An arginine on one strand of the target, a bacterial CENP-V/GFA domain-containing protein, stood out at the binding site: both a helix and the tail of a 63-residue minibinder rested against it.

Target sequence: MELKCHCGNVSLELSSIPEEVGECNCSICRRYAAAWAYFSTEQVTINFNEKTEFYCWGDKEVEFHRCNLCGCLTHYITTEKCSEDILAINMRMAENEVLSSIPVRKINGASR

Starting binder: GLEDFMVRGFLRAYNAPTREERKAEMARLVRRLKAAGLTSKQIFFSRERLRRAGRIPNDFFPN

Here is the predicted structure of the unmutated complex.
């Protein structure tokens, strides 16, 4: 399945349609209103004409990537400082019909 | 077995009282699984499979 930011600069090719999306209640995720599908880095091809920008703070374990042209939040990746190797795709880029057909899992990131 | 070992490790991280302790438990688990020959991909898929099977909590957070 293919996802694109609004302007088309960033495209993501997923090996399959995700079986669920995660909605995390932590501070950054609720501000983004993101719907995360989690993959290993080998399952997704990310293409762009112009490189994404990212936000990274605190322990610097995660980079939140966005299109540098239209600002769409596209994905996050874990850095070498994180013990896990995770890629999360923002399924808000999917067509409404596709996204609404995928079950939602609530992730309790706020109450750690 | 290996599956039971993974479940216990994930539960230690999930139940850790602080973010720092959770991170330490996850790092310890991942290091031991890699030493046993698992790749990062295999660890990720195993965690997702265990979560879907109800062996670890459904609200398990990735980091």
């Amino acid at each position: 399945m293919e996802l694109k930011c609004h302007c088309g600069n960033v495209s993501l090719e997923l090996s399959s349609i995700p079986e669920e999306v995660g909605e995390c209640n932590c501070s950054i995720c609720r501000r983004y209103a993101a719907a995360w599908a989690y993959f290993s880095t080998e399952q997704v091809t990310i293409n762009f004409n112009e490189k994404t920008e990212f936000y990274c703070w605190g322990d610097k374990e995660v980079e939140f990537h966005r299109c540098n042209l239209c600002g769409c939040l596209t994905h996050y990746i874990t850095t070498e400082k994180c013990s896990e190797d995770i890629l999360a795709i923002n399924m808000r880029m999917a067509e409404n019909e596709v996204l609404s057909s995928i079950p939602v899992r609530k992730i309790n990131g706020a109450s750690r | 077995g290996l599956e039971d070992f993974m479940v216990r490790g994930f539960l230690r991280a999930y139940n850790a009282p602080t973010r720092e302790e959770r991170k330490a438990e996850m790092a310890r688990l991942v290091r031991r699984l890699k030493a046993a020959g698992l790749t990062s991909k295999q660890i990720f898929f195993s965690r997702e499979r265990l979560r879907r099977a109800g062996r670890i909590p459904n609200d398990f957070f990735p980091n």

That arginine, target R105, lay against binder R51 and hydrogen-bonded to the tail's backbone at N58 and F60. The binder's third helix also set F44 against target Y38 and F39, while basic side chains on its second and third helices paired with the target's acidic residues. All structures and outcomes here were computed, with effects on binding inferred from models of the complex rather than measured. Every change was made to the binder and compared with the current lead, the best design up to that point.

## Round 1: Positions 45 and 59

F45D/D59E left predicted binding about the same, so the starting design stayed. Binder F45 had rested on target Q43, whereas aspartate found no lasting partner. Binder residue 59 only grazed the target around K106 with either side chain. The aromatic ring at 45 therefore seemed dispensable.

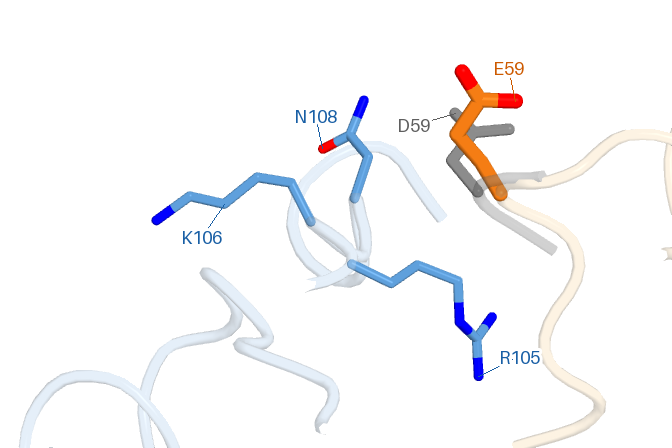
D59E near target R105, K106 and N108, with the old side chain gray, the new one orange and target residues blue. Each close-up shows one of several predicted models, with close polar atoms joined by dashes; the text follows the consensus of the predictions, so the two can differ.

## Round 2: Positions 23, 26 and 61

With K23R/M26E/F61Q, predicted binding was weaker. Binder K23 had formed salt bridges with target D59 and E61, while binder M26 and F61 had leaned on target E84 and R112, respectively. Glutamate beside E84 could have been repelled, but the variant could not be placed reliably, and no single change could be blamed.

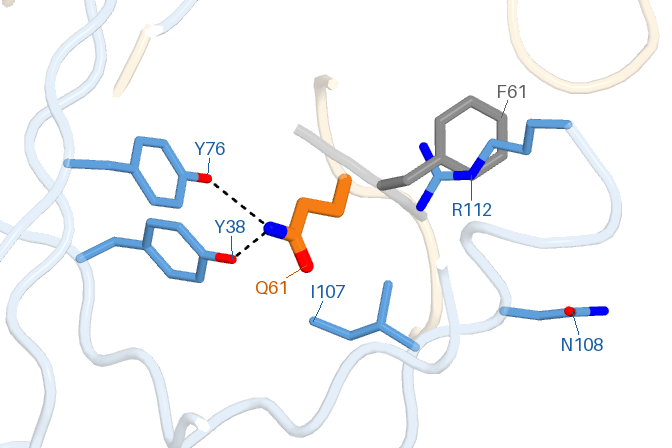
F61Q among target Y38, Y76, I107, N108 and R112.

## Round 3: Position 47

R47K increased predicted affinity and became the current lead. Lysine kept the salt bridge from the third helix to target E84. Binder S40 gained contact with E84 and hydrogen bonds to the backbone of target S83 and D85, although binder M26 slipped off E84. The smaller charged group may have let the helix settle against this target loop.

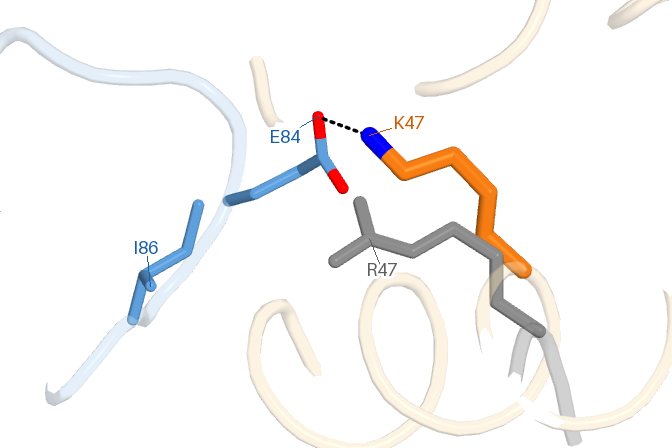
R47K beside target E84 and I86.

## Round 4: Positions 22, 41 and 58

The modelled interface deteriorated sharply with R22P/K41G/N58E. In the current lead, binder R22 hydrogen-bonded to the backbone of target R112, binder K41 engaged target T41 and E42, and the backbone of binder N58 bonded to target R105. No dependable arrangement emerged for the variant. Proline and glycine both tend to destabilize helices, which may have compounded the loss of those basic side chains.

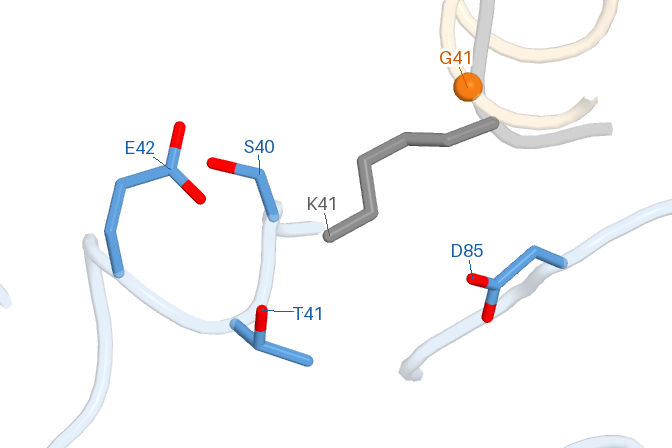
K41G, laid onto the earlier design's pose, near target S40, T41, E42 and D85.

## Round 5: Position 23

K23Y alone made predicted binding much weaker. The lysine, on the second helix, had paired with target D59, and with tyrosine there the binder's placement became uncertain. A bulky, neutral ring cannot form a salt bridge and probably suited this acidic loop poorly.

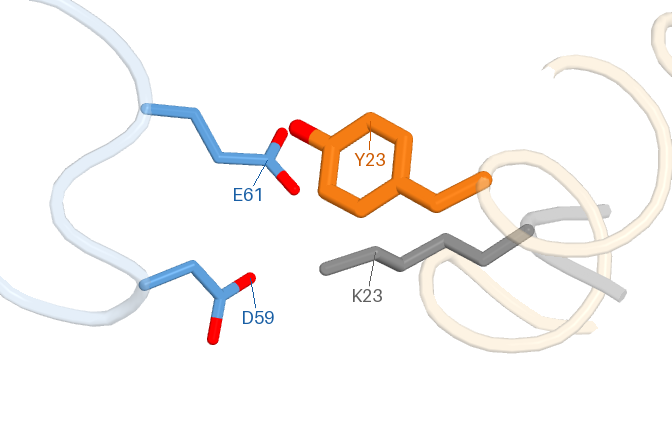
K23Y beside target D59 and E61.

## Round 6: Position 34

Predicted affinity decreased with K34S. This second-helix lysine had only brushed target S83, and serine made no persistent contact. Binder S40, however, lost its hydrogen bonds to target S83 and D85, while binder M26 returned to target E84. The effect may have been indirect, undoing the fit reached in round 3.

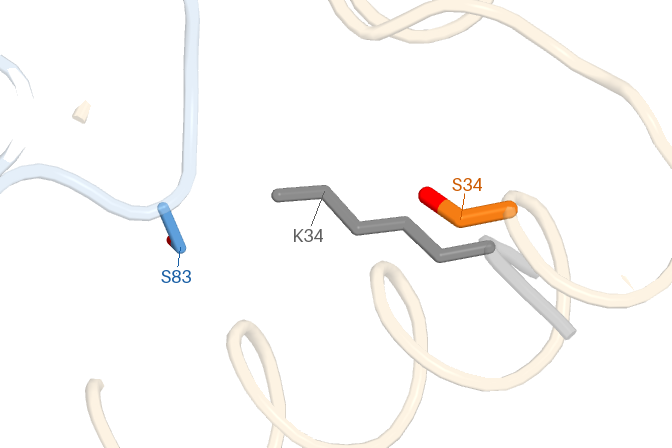
K34S near target S83.

## Round 7: Positions 45 and 51

F45H/R51K weakened predicted binding. Binder F45 had been lying against target F39 and S40, whereas histidine merely skimmed the surface. Further along the third helix, lysine lost the salt bridge that R51 had made with target E20, yet stayed near the positive charge of target R105. Losing an attraction while keeping a repulsion plausibly hurt, though the binder also shifted and neither change was tested alone.

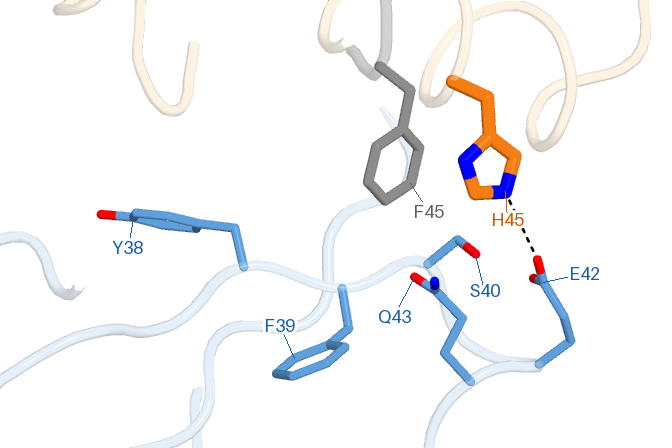
F45H near target Y38, F39, S40, E42 and Q43.

## Round 8: Positions 61 and 63

The modelled interface improved with F61H/N63Y, and both tail changes were carried forward. Binder F61 had leaned on target R112, while histidine lay against target I107 and G109. At the binder's end, N63 had touched target C82, and tyrosine extended that contact to target V62, Y76 and T78. Its broad ring probably covered this largely nonpolar patch better, although the gain belonged to the pair.

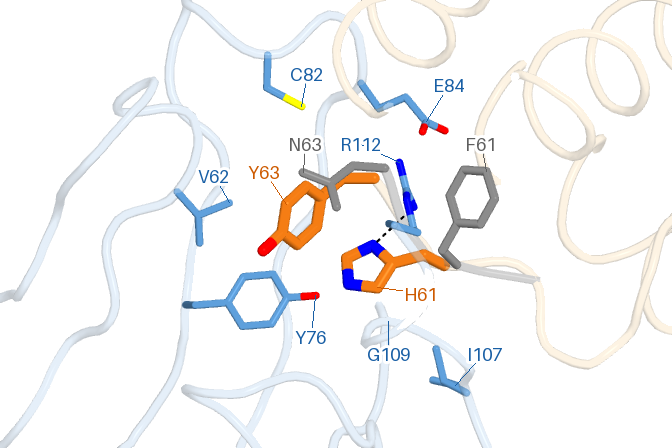
N63Y and F61H with target V62, Y76, C82, E84, I107, G109 and R112.

## Round 9: Positions 23 and 41

K23Y/K41Y caused a large decrease in predicted affinity. Binder K23 had paired with target D59 and rested on target E61, while binder K41 lightly touched target S40 and E42. The variant had no trustworthy docking position. Since K23Y had been similarly damaging alone, the result said little about tyrosine at 41.

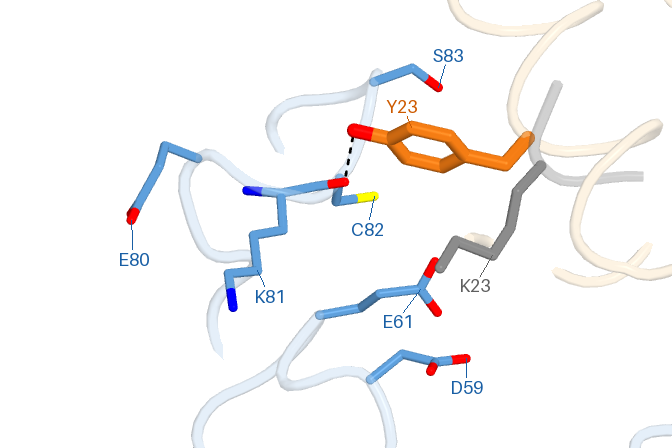
K23Y with target D59, E61, E80, K81, C82 and S83.

## Round 10: Positions 22, 52 and 58

Predicted binding was far weaker after R22K/R52Y/N58M. Lysine at binder position 22 let go of target R112. Tyrosine at 52 touched target E20 but gave up arginine's salt bridges to target E19 and E20. Methionine at 58 stayed against target R105 without the earlier backbone hydrogen bond. The binder moved as well, suggesting that simple packing could not replace these polar links.

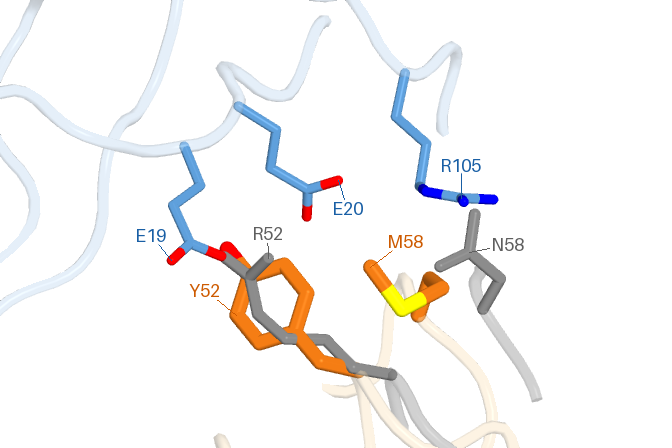
R52Y and N58M near target E19, E20 and R105.

## Round 11: Positions 6, 45 and 52

M6Q/F45L/R52K strengthened predicted binding, and all three changes entered the current lead. Position 6, on the first helix, had no stable target contact before or after. Leucine at 45 touched target Q43 more lightly than phenylalanine had, and binder K41 gained contact with Q43. Lysine at 52 kept the salt bridge to target E19 but lost that to target E20. These contacts did not readily explain the gain.

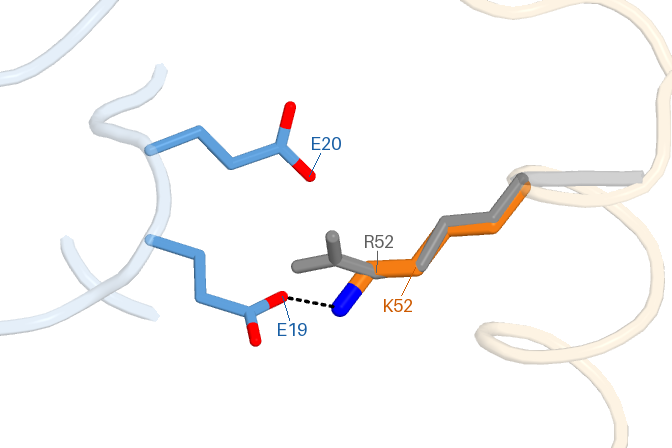
R52K beside target E19 and E20.

## Round 12: Position 49

R49A made no appreciable difference to predicted affinity and was not kept. Although it sat on the binder's third helix, neither side chain held on to the target. Belonging to a contact helix evidently did not make this residue part of the interface.

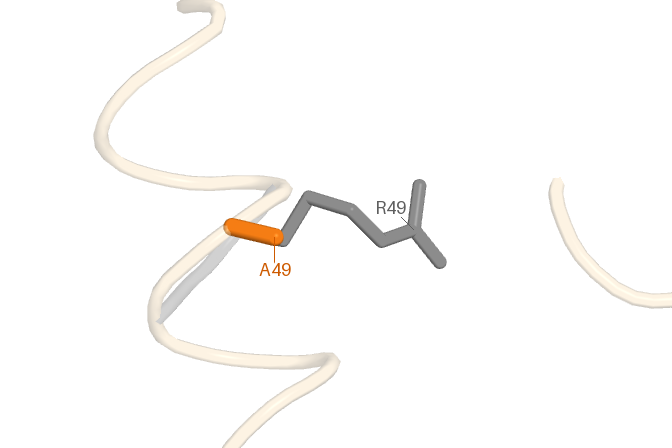
R49A, with no target residue close enough to draw.

## Round 13: Position 8

The modelled interface was about as good with R8E as without it, and the current lead stood. Neither arginine nor glutamate at this first-helix position engaged the target consistently, which probably explained why even a charge reversal was tolerated.

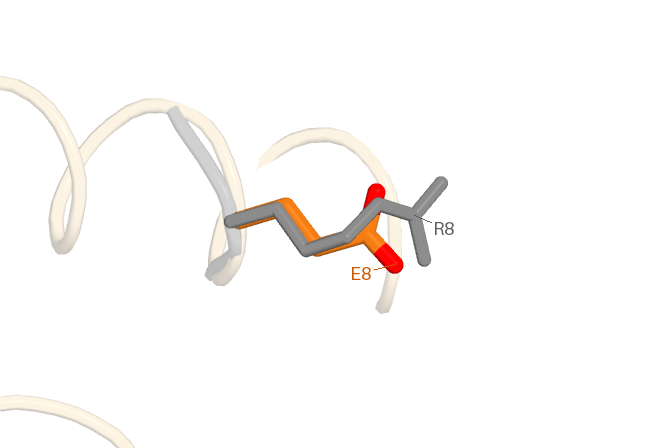
R8E, with no target residue near enough to be shown.

## Round 14: Positions 48, 59 and 61

Predicted affinity fell steeply with E48Y/D59Q/H61E. Binder E48 had sat near the like charge of target E20, binder D59 had shared a backbone hydrogen bond with target N108, and binder H61 had covered target I107, G109 and R112. Glutamate may have been a poor match for the nonpolar I107, but the modelled complex was too uncertain to show what happened.

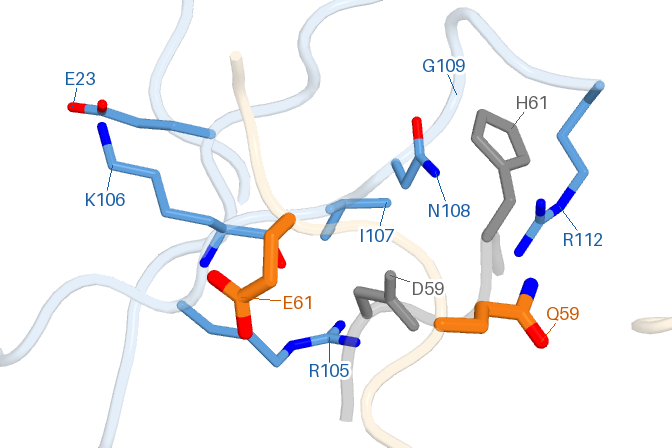
D59Q and H61E, laid onto the earlier design's pose, near target E23, R105 through G109, and R112.

## Round 15: Positions 48 and 61

E48R/H61L made the modelled interface much worse. Arginine removed the like-charge pairing with target E20 and hydrogen-bonded to the backbone of target Y38, which looked favorable locally. Leucine kept contact with target I107 and G109 but lost target R112, and binder Y63 came away from target V62 and Y76. Loosening of the tail may have outweighed the new bond, though either change could have caused it.

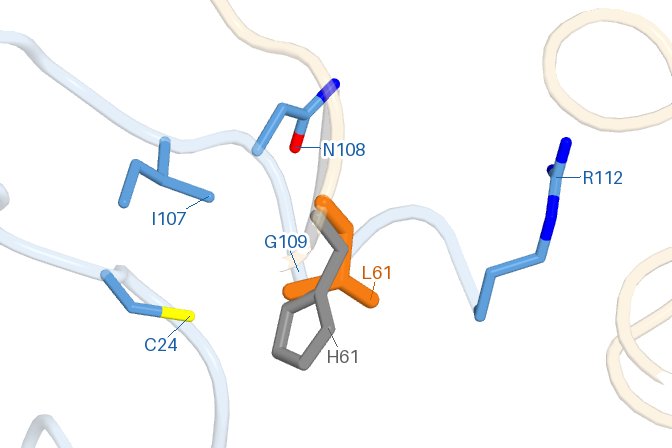
H61L among target C24, I107, N108, G109 and R112.

## Round 16: Position 63

Y63E greatly weakened predicted binding. Tyrosine had covered target V62, Y76 and T78. Glutamate instead lay against target C26, S27, I28 and W57, hydrogen-bonding to the backbone of S27. The binder shifted, and the backbone bonds from its N58 and D59 to target R105 and N108 were lost. This single change suggested that the terminal ring anchored the tail in a way a charged side chain could not.

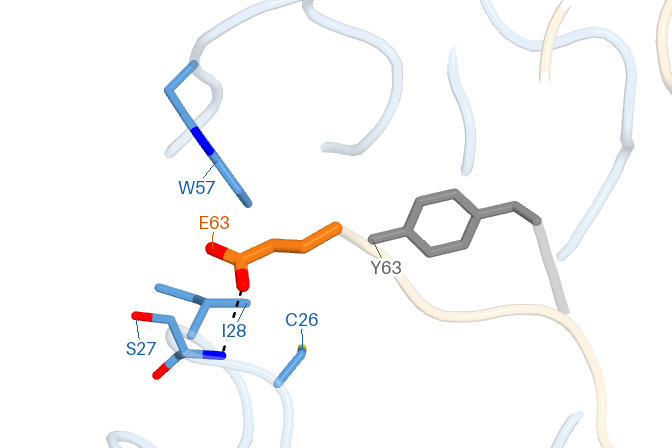
Y63E, with the old binder laid onto the new pose, near target C26, S27, I28 and W57.

## Round 17: Positions 41 and 44

With K41E/F44K, the modelled interface deteriorated severely. Binder F44 had nestled against target Y38, F39, S40 and I86, and binder K41 against target S40, E42 and Q43. The variant could not be positioned with any certainty. A charge in the hydrophobic patch and an acid beside target E42 were both plausible causes.

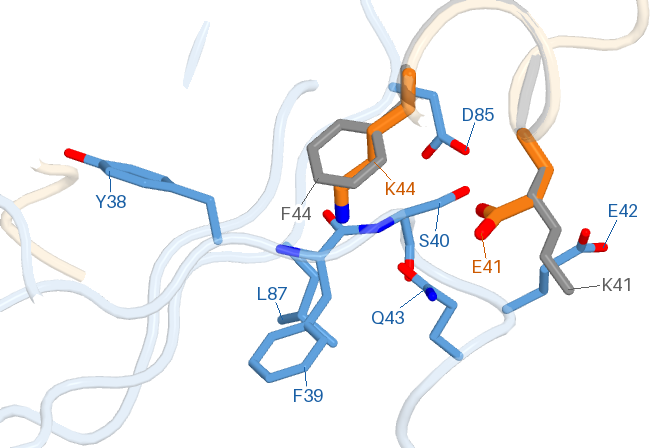
F44K and K41E, laid onto the earlier design's pose, near target Y38, F39, S40, E42, Q43, D85 and L87.

## Round 18: Position 26

M26N lowered predicted affinity and was dropped. Methionine had reached from the second helix to lie against target E84, whereas asparagine only grazed target S83 and E84. The shorter, polar side chain probably filled that space less well.

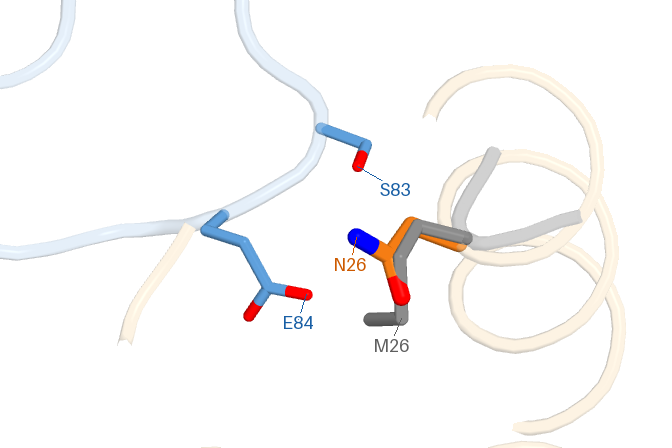
M26N beside target S83 and E84.

## What the target wants from a binder

The best design came from round 11. It carried M6Q/F45L/R47K/R52K/F61H/N63Y, with a confidently modelled interface and far stronger predicted binding than the start.

Final binder: GLEDFQVRGFLRAYNAPTREERKAEMARLVRRLKAAGLTSKQIFLSKERLRKAGRIPNDFHPY

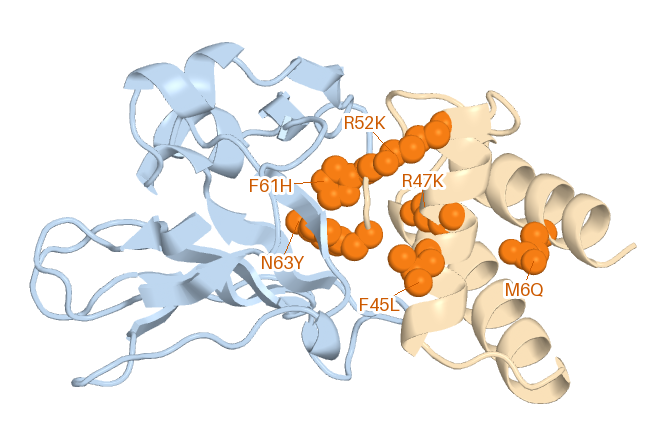
The final complex, with the target pale blue, the binder pale orange and side chains that differ from the start as orange spheres.

The predictions favored aromatic anchors at binder position 44, against target Y38, F39 and I86, and at position 63, against target V62, Y76 and T78. The evidence was firmer for Y63, which was replaced on its own. In the best model, the tail also laid H61 on target I107, G109 and R112, and used its backbone to hydrogen-bond with target R105 and N108.

Around these anchors, the models preferred basic side chains facing the target's acids, most clearly lysine at binder position 23 for target D59 and lysine at 47 for target E84. Binder K41 near target E42, R51 near target E20 and K52 near target E19 fitted the same pattern, though they were only changed in combinations. The long side chains of binder M26 and K34 fared better than short polar replacements, while binder positions 8 and 49 tolerated change and 45 did not need a ring.

The predictions argued against tyrosine at binder position 23 and glutamate at 63. More tentatively, they disfavored a charge at 44, proline or glycine in the contact helices, and replacing the ring at 61 with glutamine, glutamate or leucine.